The starting design is a 126-residue nanobody directed at a DUF1488 domain-containing protein from Pseudomonadota.

Target sequence: MNTYRYTFAAACPGNGEQIIYSLELQNADMVRVEHIKTACALHREGFQEHIAQDLHSRFGGRLTLRAMHHGVEIETVLGAIQP

Starting nanobody: QVQLQESGGGLVMTGGSLRLSCAVSGRTDDVFLLAWFRQAPGKEREFVSGMYWRTGNTYSADSVKDRFTISRDKTKNTVYLQMNSLKPEDTAVYYCAAQDILKTTYRYSADYYTYWGQGTQVTVSS

Predicted complex (target, then binder):
């Protein structure tokens, strides 16, 4: 089982500001790091919940996406690893 | 890099059932979506049923969602389409197709599926 951590930026659709996302992906299956980087880059703009849902749909496992939105930190958690 | 091979097509009576199989081989890490499309004579290829490769979540066309079920055997890298209550209008060549993990998500458009099988004929007689 690996934990993958990656940081990327995407614009907020509401006001155009760049938001810095911290991704944590935990998966029993191997995930290629090139796929993580490229899939995150597909999200030039988007809401956090939609970005998280898309990334989880691609990789499975447990996904945590965290970012600060105008002073409010949002953590989105999708999926589970427990047998 | 991803190879898809369909099997299980054939002739069946109205009201009958068939199970199609799609064997997935090669660089299966590149697969994002796995779906069945069909093409009847004189018609364009249409989406039938699909699934997210890694999560197993499924999605189906409204016209078949109460009769067809997509499933996967992860140990064999094989995807199934269970077709029940078959009708003559289900007669078509059925194709297995896969979308590459680096593509933007488009579930229903054949144009966004990168890898295709050769097809298997399903014929539903009266």

Residues are numbered sequentially along each chain, without an antibody numbering scheme. Every structure here is a computed model, and every verdict on binding is a prediction drawn from the modelled interface.

The nanobody sits against two helical stretches of the target, around His35 and Arg58, and a neighbouring loop. In CDR1, Asp29 rests against target Arg32, with the like-charged Arg27 nearby; Asp30 hydrogen-bonds to target His35, and Phe32 lies against target Ser57 and Arg58. In CDR2, Tyr52 and Thr55 meet target Ser57, while Arg54 hydrogen-bonds to the backbone of target Met30. In CDR3, Ile101 and Leu102 lean on target His35, and the backbone at 101 and 103 hydrogen-bonds to target Arg58. Framework Lys74 forms a salt bridge with target Asp29.

Each variant is built on and compared with the template, the best design so far, which at first is the starting design.

## Variant 1: D30Y/Y52L

D30Y/Y52L is predicted to be very harmful. In the template, Asp30 hydrogen-bonds to target His35 and Tyr52 rests on target Ser57. The variant has no reliable pose, so its contacts cannot be read. Replacing a small carboxylate with a bulky ring, or a ring with a branched chain, could each spoil the fit.

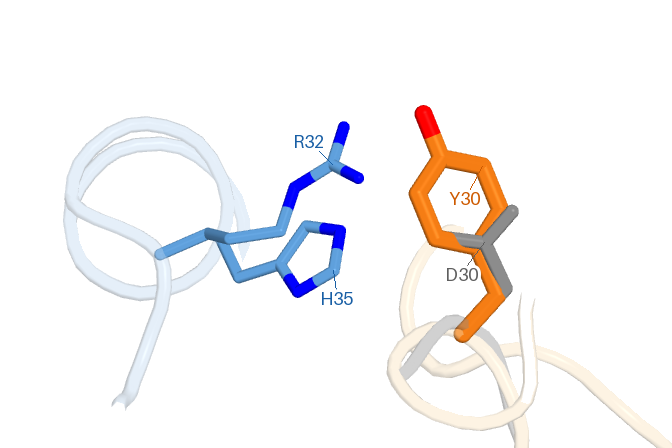
D30Y near target Arg32 and His35, with the variant overlaid on the template's pose, the old side chain gray, the new one orange and target residues blue. The close-ups each come from a single predicted structure, whose polar contacts are dashed; a bond that most other predictions lack is treated as absent in the text.

## Variant 2: Y52L/T55Q

Y52L/T55Q scores below the template. Both CDR2 residues originally contact target Ser57, and Thr55 also meets target His56. The model cannot place the variant with confidence. Leucine lacks tyrosine's flat face and glutamine is longer and more flexible than threonine, but their effects cannot be separated.

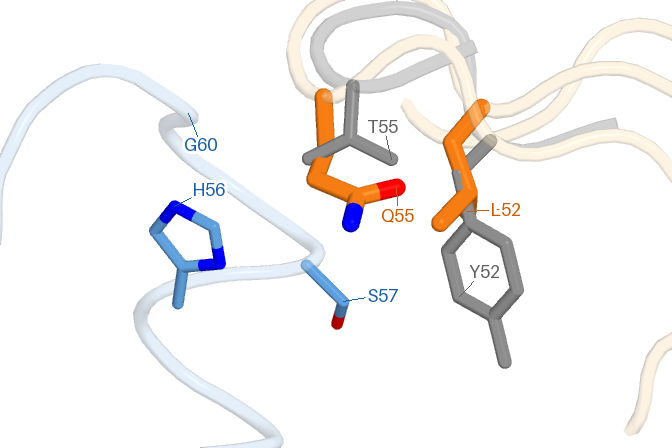
Y52L and T55Q with target His56, Ser57 and Gly60.

## Variant 3: I101Y/T104S

I101Y/T104S is much less likely to bind, by the model. Ile101 nestles among target His35, Arg58 and Phe59, whereas Thr104 only grazes target Leu42 and Arg58. No dependable pose emerges. A tyrosine may be too large for the space isoleucine fills, although the edit at 104 could contribute.

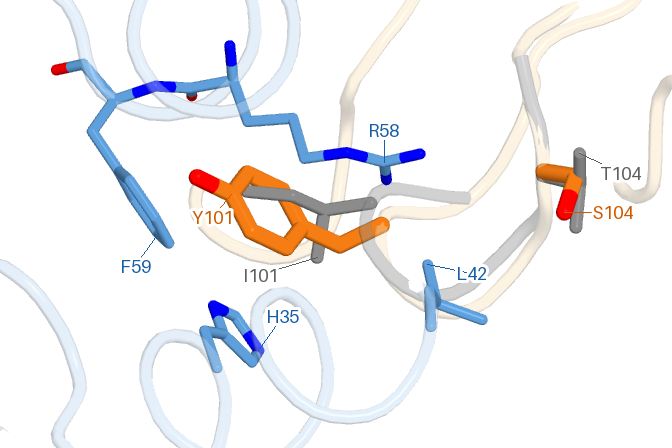
I101Y and T104S with target His35, Leu42, Arg58 and Phe59.

## Variant 4: D30N/L102I

For D30N/L102I, the predicted effect is strongly negative. Asp30 bonds to target His35, and Leu102 lies against target His35 and Thr38; the variant's placement is uncertain. Both edits look conservative, yet one removes a charge and the other moves a branch closer to the backbone. The surface around His35 may be sensitive to either.

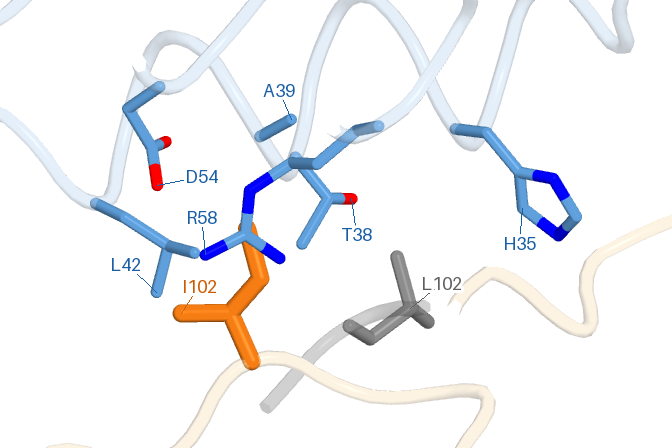
L102I, overlaid on the template's pose, with target His35, Thr38, Ala39, Leu42, Asp54 and Arg58.

## Variant 5: L102E/K103Y

L102E/K103Y is predicted to impair binding severely. Glutamate puts a charge where leucine covers target His35 and Thr38, and tyrosine adds a ring where the backbone bonds to target Arg58. Burying a carboxylate is usually costly, but with two edits and no trustworthy pose, that explanation is tentative.

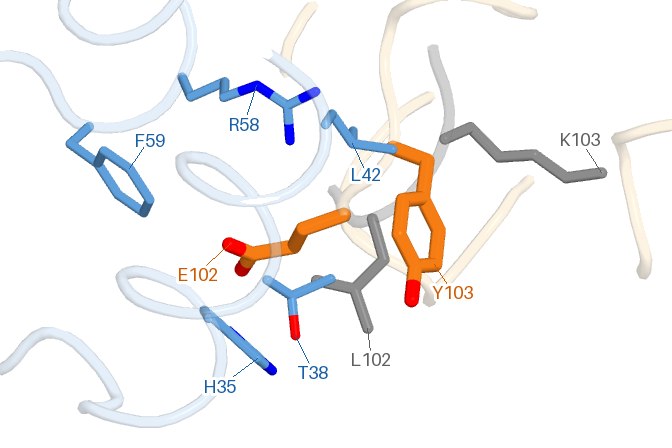
L102E and K103Y with target His35, Thr38, Leu42, Arg58 and Phe59.

## Variant 6: K103S

K103S is predicted to be helpful. Serine keeps the backbone hydrogen bond that lysine makes to target Arg58, so the contacts show no reason for the gain. Removing a long, positive side chain near an arginine may ease repulsion. This variant becomes the template.

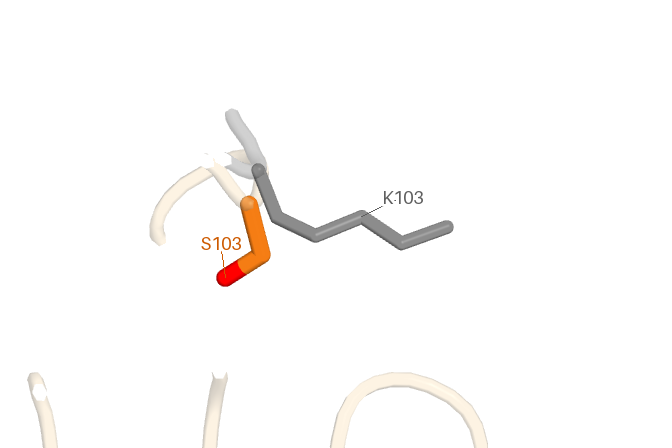
K103S, with no target residue close enough to be drawn.

## Variant 7: R27Y/F32T

R27Y/F32T scores far below the template. Replacing Arg27 removes a like charge near target Arg32, but replacing Phe32 takes away the ring that covers target Ser57 and Arg58. The variant finds no convincing pose. Lost aromatic packing may outweigh any electrostatic relief, though neither edit is tested alone.

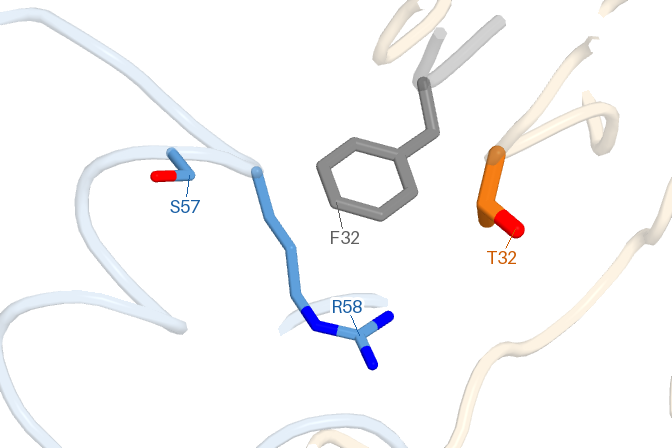
F32T with target Ser57 and Arg58.

## Variant 8: D29E

D29E is predicted to improve binding. In the current template, Asp29 only brushes target Met30, Arg32 and His35. Glutamate, one methylene longer, lies against target Met30 and Arg32 and forms a salt bridge with the latter. The extra reach apparently outweighs a lost hydrogen bond between binder Thr105 and target Asp54. Glu29 is carried forward.

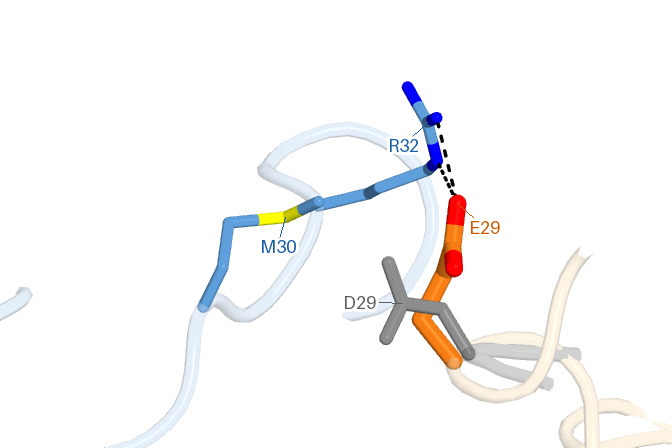
D29E with target Met30 and Arg32.

## Variant 9: S103I

The predicted effect of S103I is large and negative. Ser103 bonds to target Arg58 through its backbone, and with isoleucine the pose becomes unreliable. Since the longer lysine supports that bond, length alone is an unlikely cause. A hydrophobic side chain that branches beside the backbone may distort or crowd this part of CDR3.

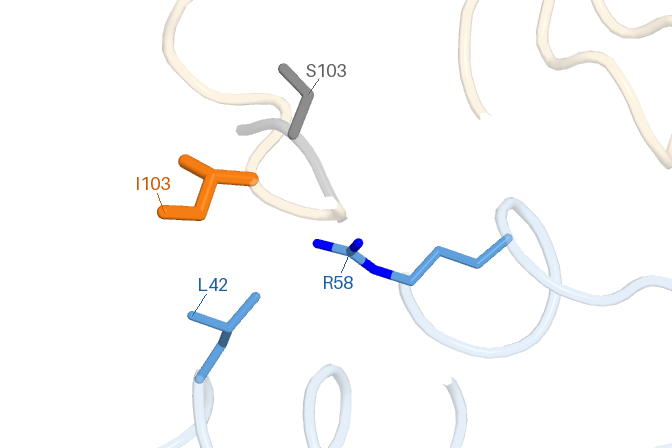
S103I with target Leu42 and Arg58.

## Variant 10: I101S/L102Y

I101S/L102Y is predicted to be highly harmful. In the template, Ile101 contacts target His35, Arg58 and Phe59, and Leu102 contacts target His35, Thr38 and Ala39. The variant cannot be placed reliably. Serine would leave a hydrophobic space underfilled, while tyrosine could overfill the one beside it.

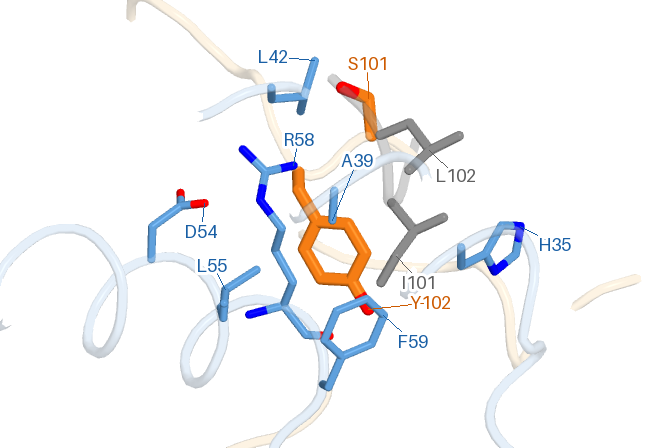
I101S and L102Y, overlaid on the template's pose, with target His35, Ala39, Leu42, Asp54, Leu55, Arg58 and Phe59.

## Variant 11: R54F

R54F is less likely to bind, by the model. Arg54 hydrogen-bonds to the backbone of target Met30 and lies along target Arg58 and Phe59. Phenylalanine meets target Asp29 and Phe59 but cannot donate that bond, which probably explains the decline. Elsewhere, binder Arg27 comes against target Arg32, and binder Thr105 loses a hydrogen bond to target Arg58.

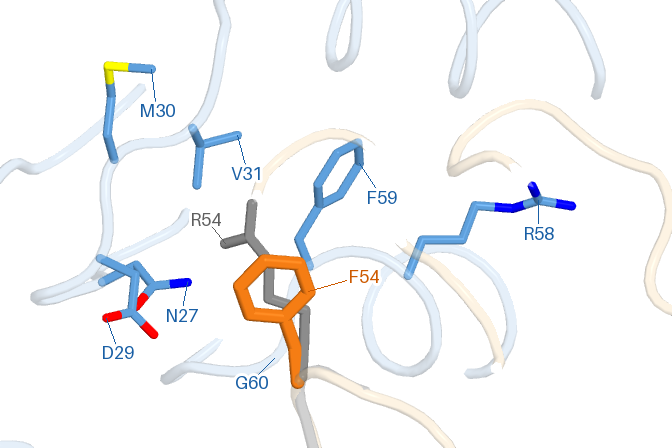
R54F with target Asn27, Asp29, Met30, Val31, Arg58, Phe59 and Gly60.

## Variant 12: Q99K/S109D

Q99K/S109D scores above the template. Neither CDR3 position has a consistent target contact before or after, and binder Thr105 loses its hydrogen bond to target Arg58, so the contacts do not explain the gain. The new charges might influence the loop's shape. Both edits enter the template.

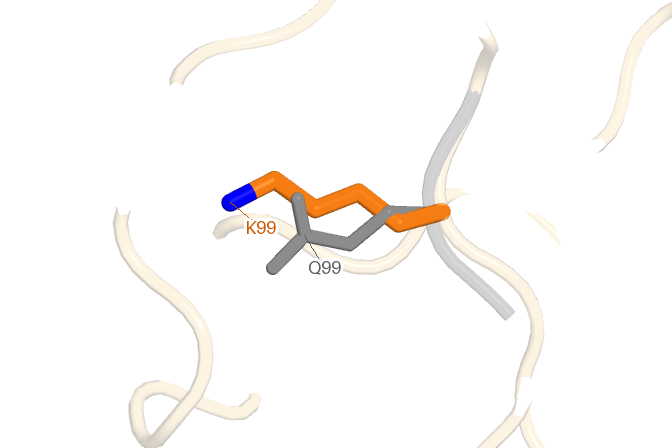
Q99K, with no target residue near enough to be drawn.

## Variant 13: R54G/T104S

R54G/T104S is predicted to impair binding greatly. Glycine removes the side chain that bonds to the target Met30 backbone and covers target Arg58 and Phe59, while serine replaces a threonine that just skims target Arg58. No credible pose remains. Arg54 has more to lose, but Ser104 also appears in variant 3 and cannot be cleared.

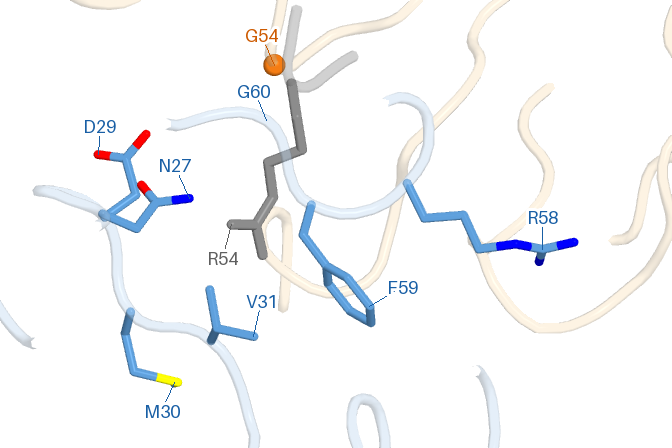
R54G, overlaid on the template's pose, with target Asn27, Asp29, Met30, Val31, Arg58, Phe59 and Gly60.

## Variant 14: F32W/T104P

For F32W/T104P, the predicted effect is negative. Like phenylalanine, Trp32 lies against target Arg58, and it adds hydrogen bonds to target Ser57, including its backbone. However, Pro104 loses threonine's faint contact with target Arg58, and binder Arg54 stops packing against that residue. Proline's rigid backbone may cost more than the new bonds supply.

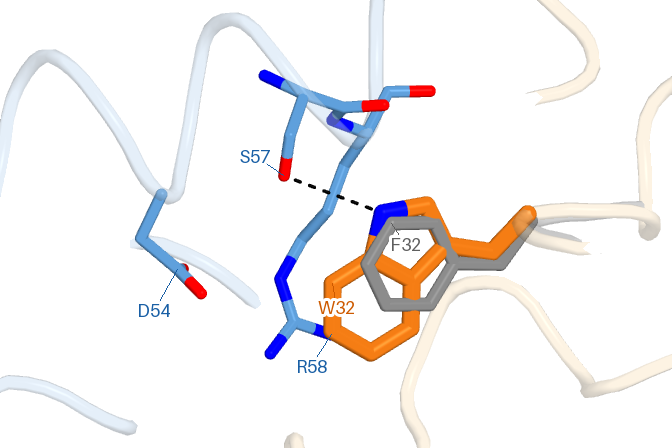
F32W with target Asp54, Ser57 and Arg58.

## Variant 15: Y52K/T104P

Y52K/T104P is predicted to be harmful. Lys52 still meets target Ser57, as tyrosine does, and Pro104 retains a marginal contact with target Arg58. The contacts therefore offer little explanation. Proline is shared with the previous variant, which makes it suspect, but a flexible lysine may also be a poor substitute for a ring.

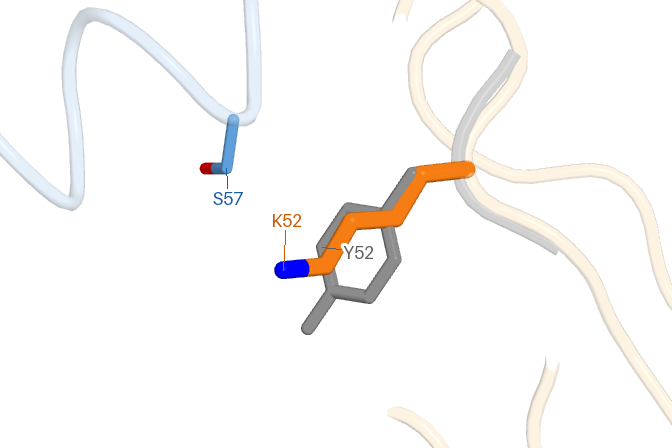
Y52K with target Ser57.

## Variant 16: F32W/Y112G

F32W/Y112G is more likely to bind, by the model. Trp32 again adds hydrogen bonds to target Ser57, as an indole NH can and a phenyl ring cannot, and keeps the contact with target Arg58. Position 112 in CDR3 has no lasting target contact as either residue. Binder Thr104 now rests on target Leu42, while binder Arg54 again leaves target Arg58.

The contrast with variant 14 suggests that proline is the liability there, although Gly112 may be contributing here. Both edits are carried forward.

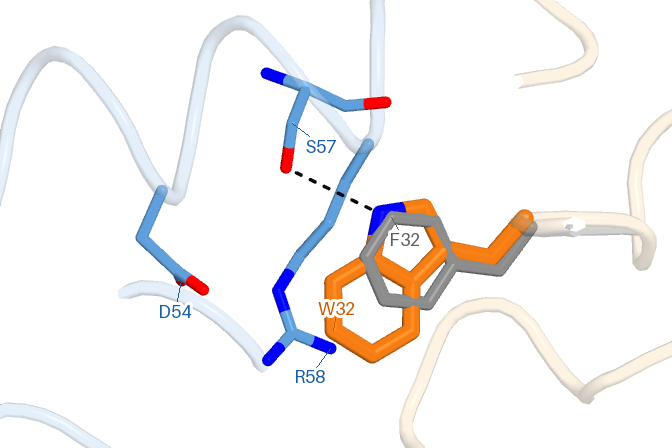
F32W beside target Asp54, Ser57 and Arg58.

## Variant 17: E29D

E29D scores below the template. Aspartate forms the salt bridge with target Arg32 in this setting, but loses glutamate's packing against target Met30 and Arg32. Read alongside variant 8, this suggests that the longer side chain matters in addition to the charge.

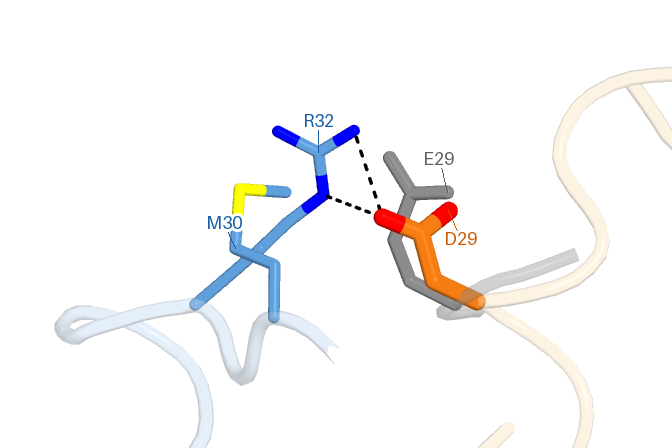
E29D with target Met30 and Arg32.

## Variant 18: R54N

R54N is predicted to impair binding sharply. Arg54 bonds to the target Met30 backbone and rests on target Phe59; asparagine holds no stable contact, and the nanobody shifts on the target. Asparagine can donate hydrogen bonds but is probably too short to make this one.

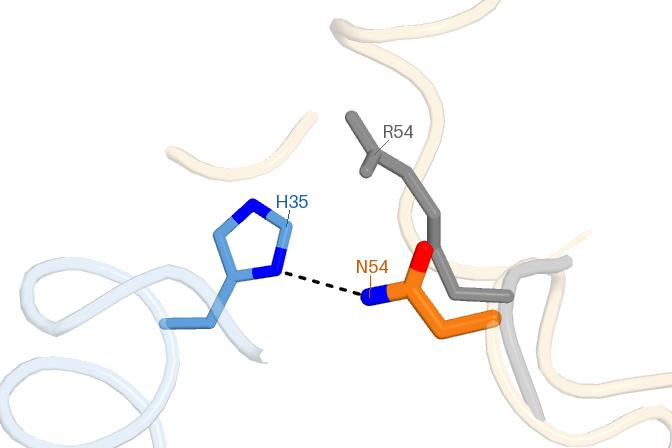
R54N near target His35, with the template overlaid on the variant's pose.

## The resulting design

The best design is variant 16, which carries D29E/F32W/Q99K/K103S/S109D/Y112G. It scores far above the starting design, and its interface is modelled with confidence.

Final sequence: QVQLQESGGGLVMTGGSLRLSCAVSGRTEDVWLLAWFRQAPGKEREFVSGMYWRTGNTYSADSVKDRFTISRDKTKNTVYLQMNSLKPEDTAVYYCAAKDILSTTYRYDADGYTYWGQGTQVTVSS

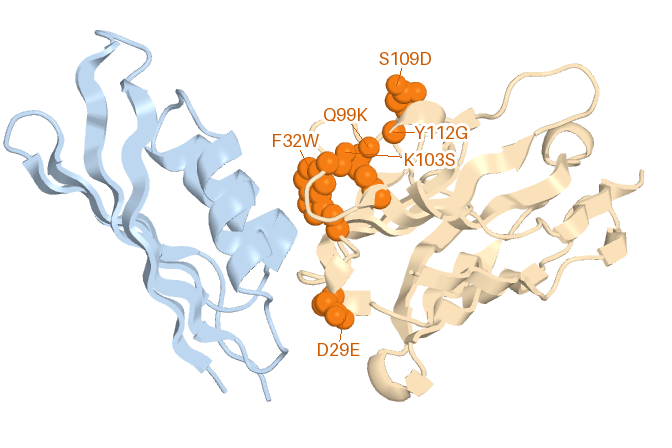
The whole final complex, with the target pale blue, the binder pale orange and side chains that differ from the start as orange spheres.

## What this target favors

In CDR1, the predictions favor glutamate at 29, long enough to pair with target Arg32 and lie against target Met30. At 32 they favor an aromatic ring over target Arg58, with tryptophan also bonding to target Ser57, although its benefit is not isolated. In CDR2 they favor arginine at 54, which combines reach with a hydrogen-bond donor for the target Met30 backbone; phenylalanine and asparagine each fall short.

In CDR3, the predictions favor aliphatic Ile101 and Leu102 around target His35, with backbone hydrogen bonds from 101 and 103 to target Arg58. Small, polar serine suits 103 better than lysine, and much better than isoleucine. Ile101 and Leu102 are only ever changed in paired edits, as are Asp30, Tyr52, Thr55 and Thr104, but every such variant scores lower, so the model's cautious choice is to keep them. Lys99, Asp109 and Gly112 accompany predicted gains without steady target contacts, and their roles remain unresolved.

The changes to avoid, by these predictions, are shortening Glu29, replacing Arg54, placing isoleucine at 103 and, less certainly, reshaping the pair at 101 and 102 or putting proline or serine at 104.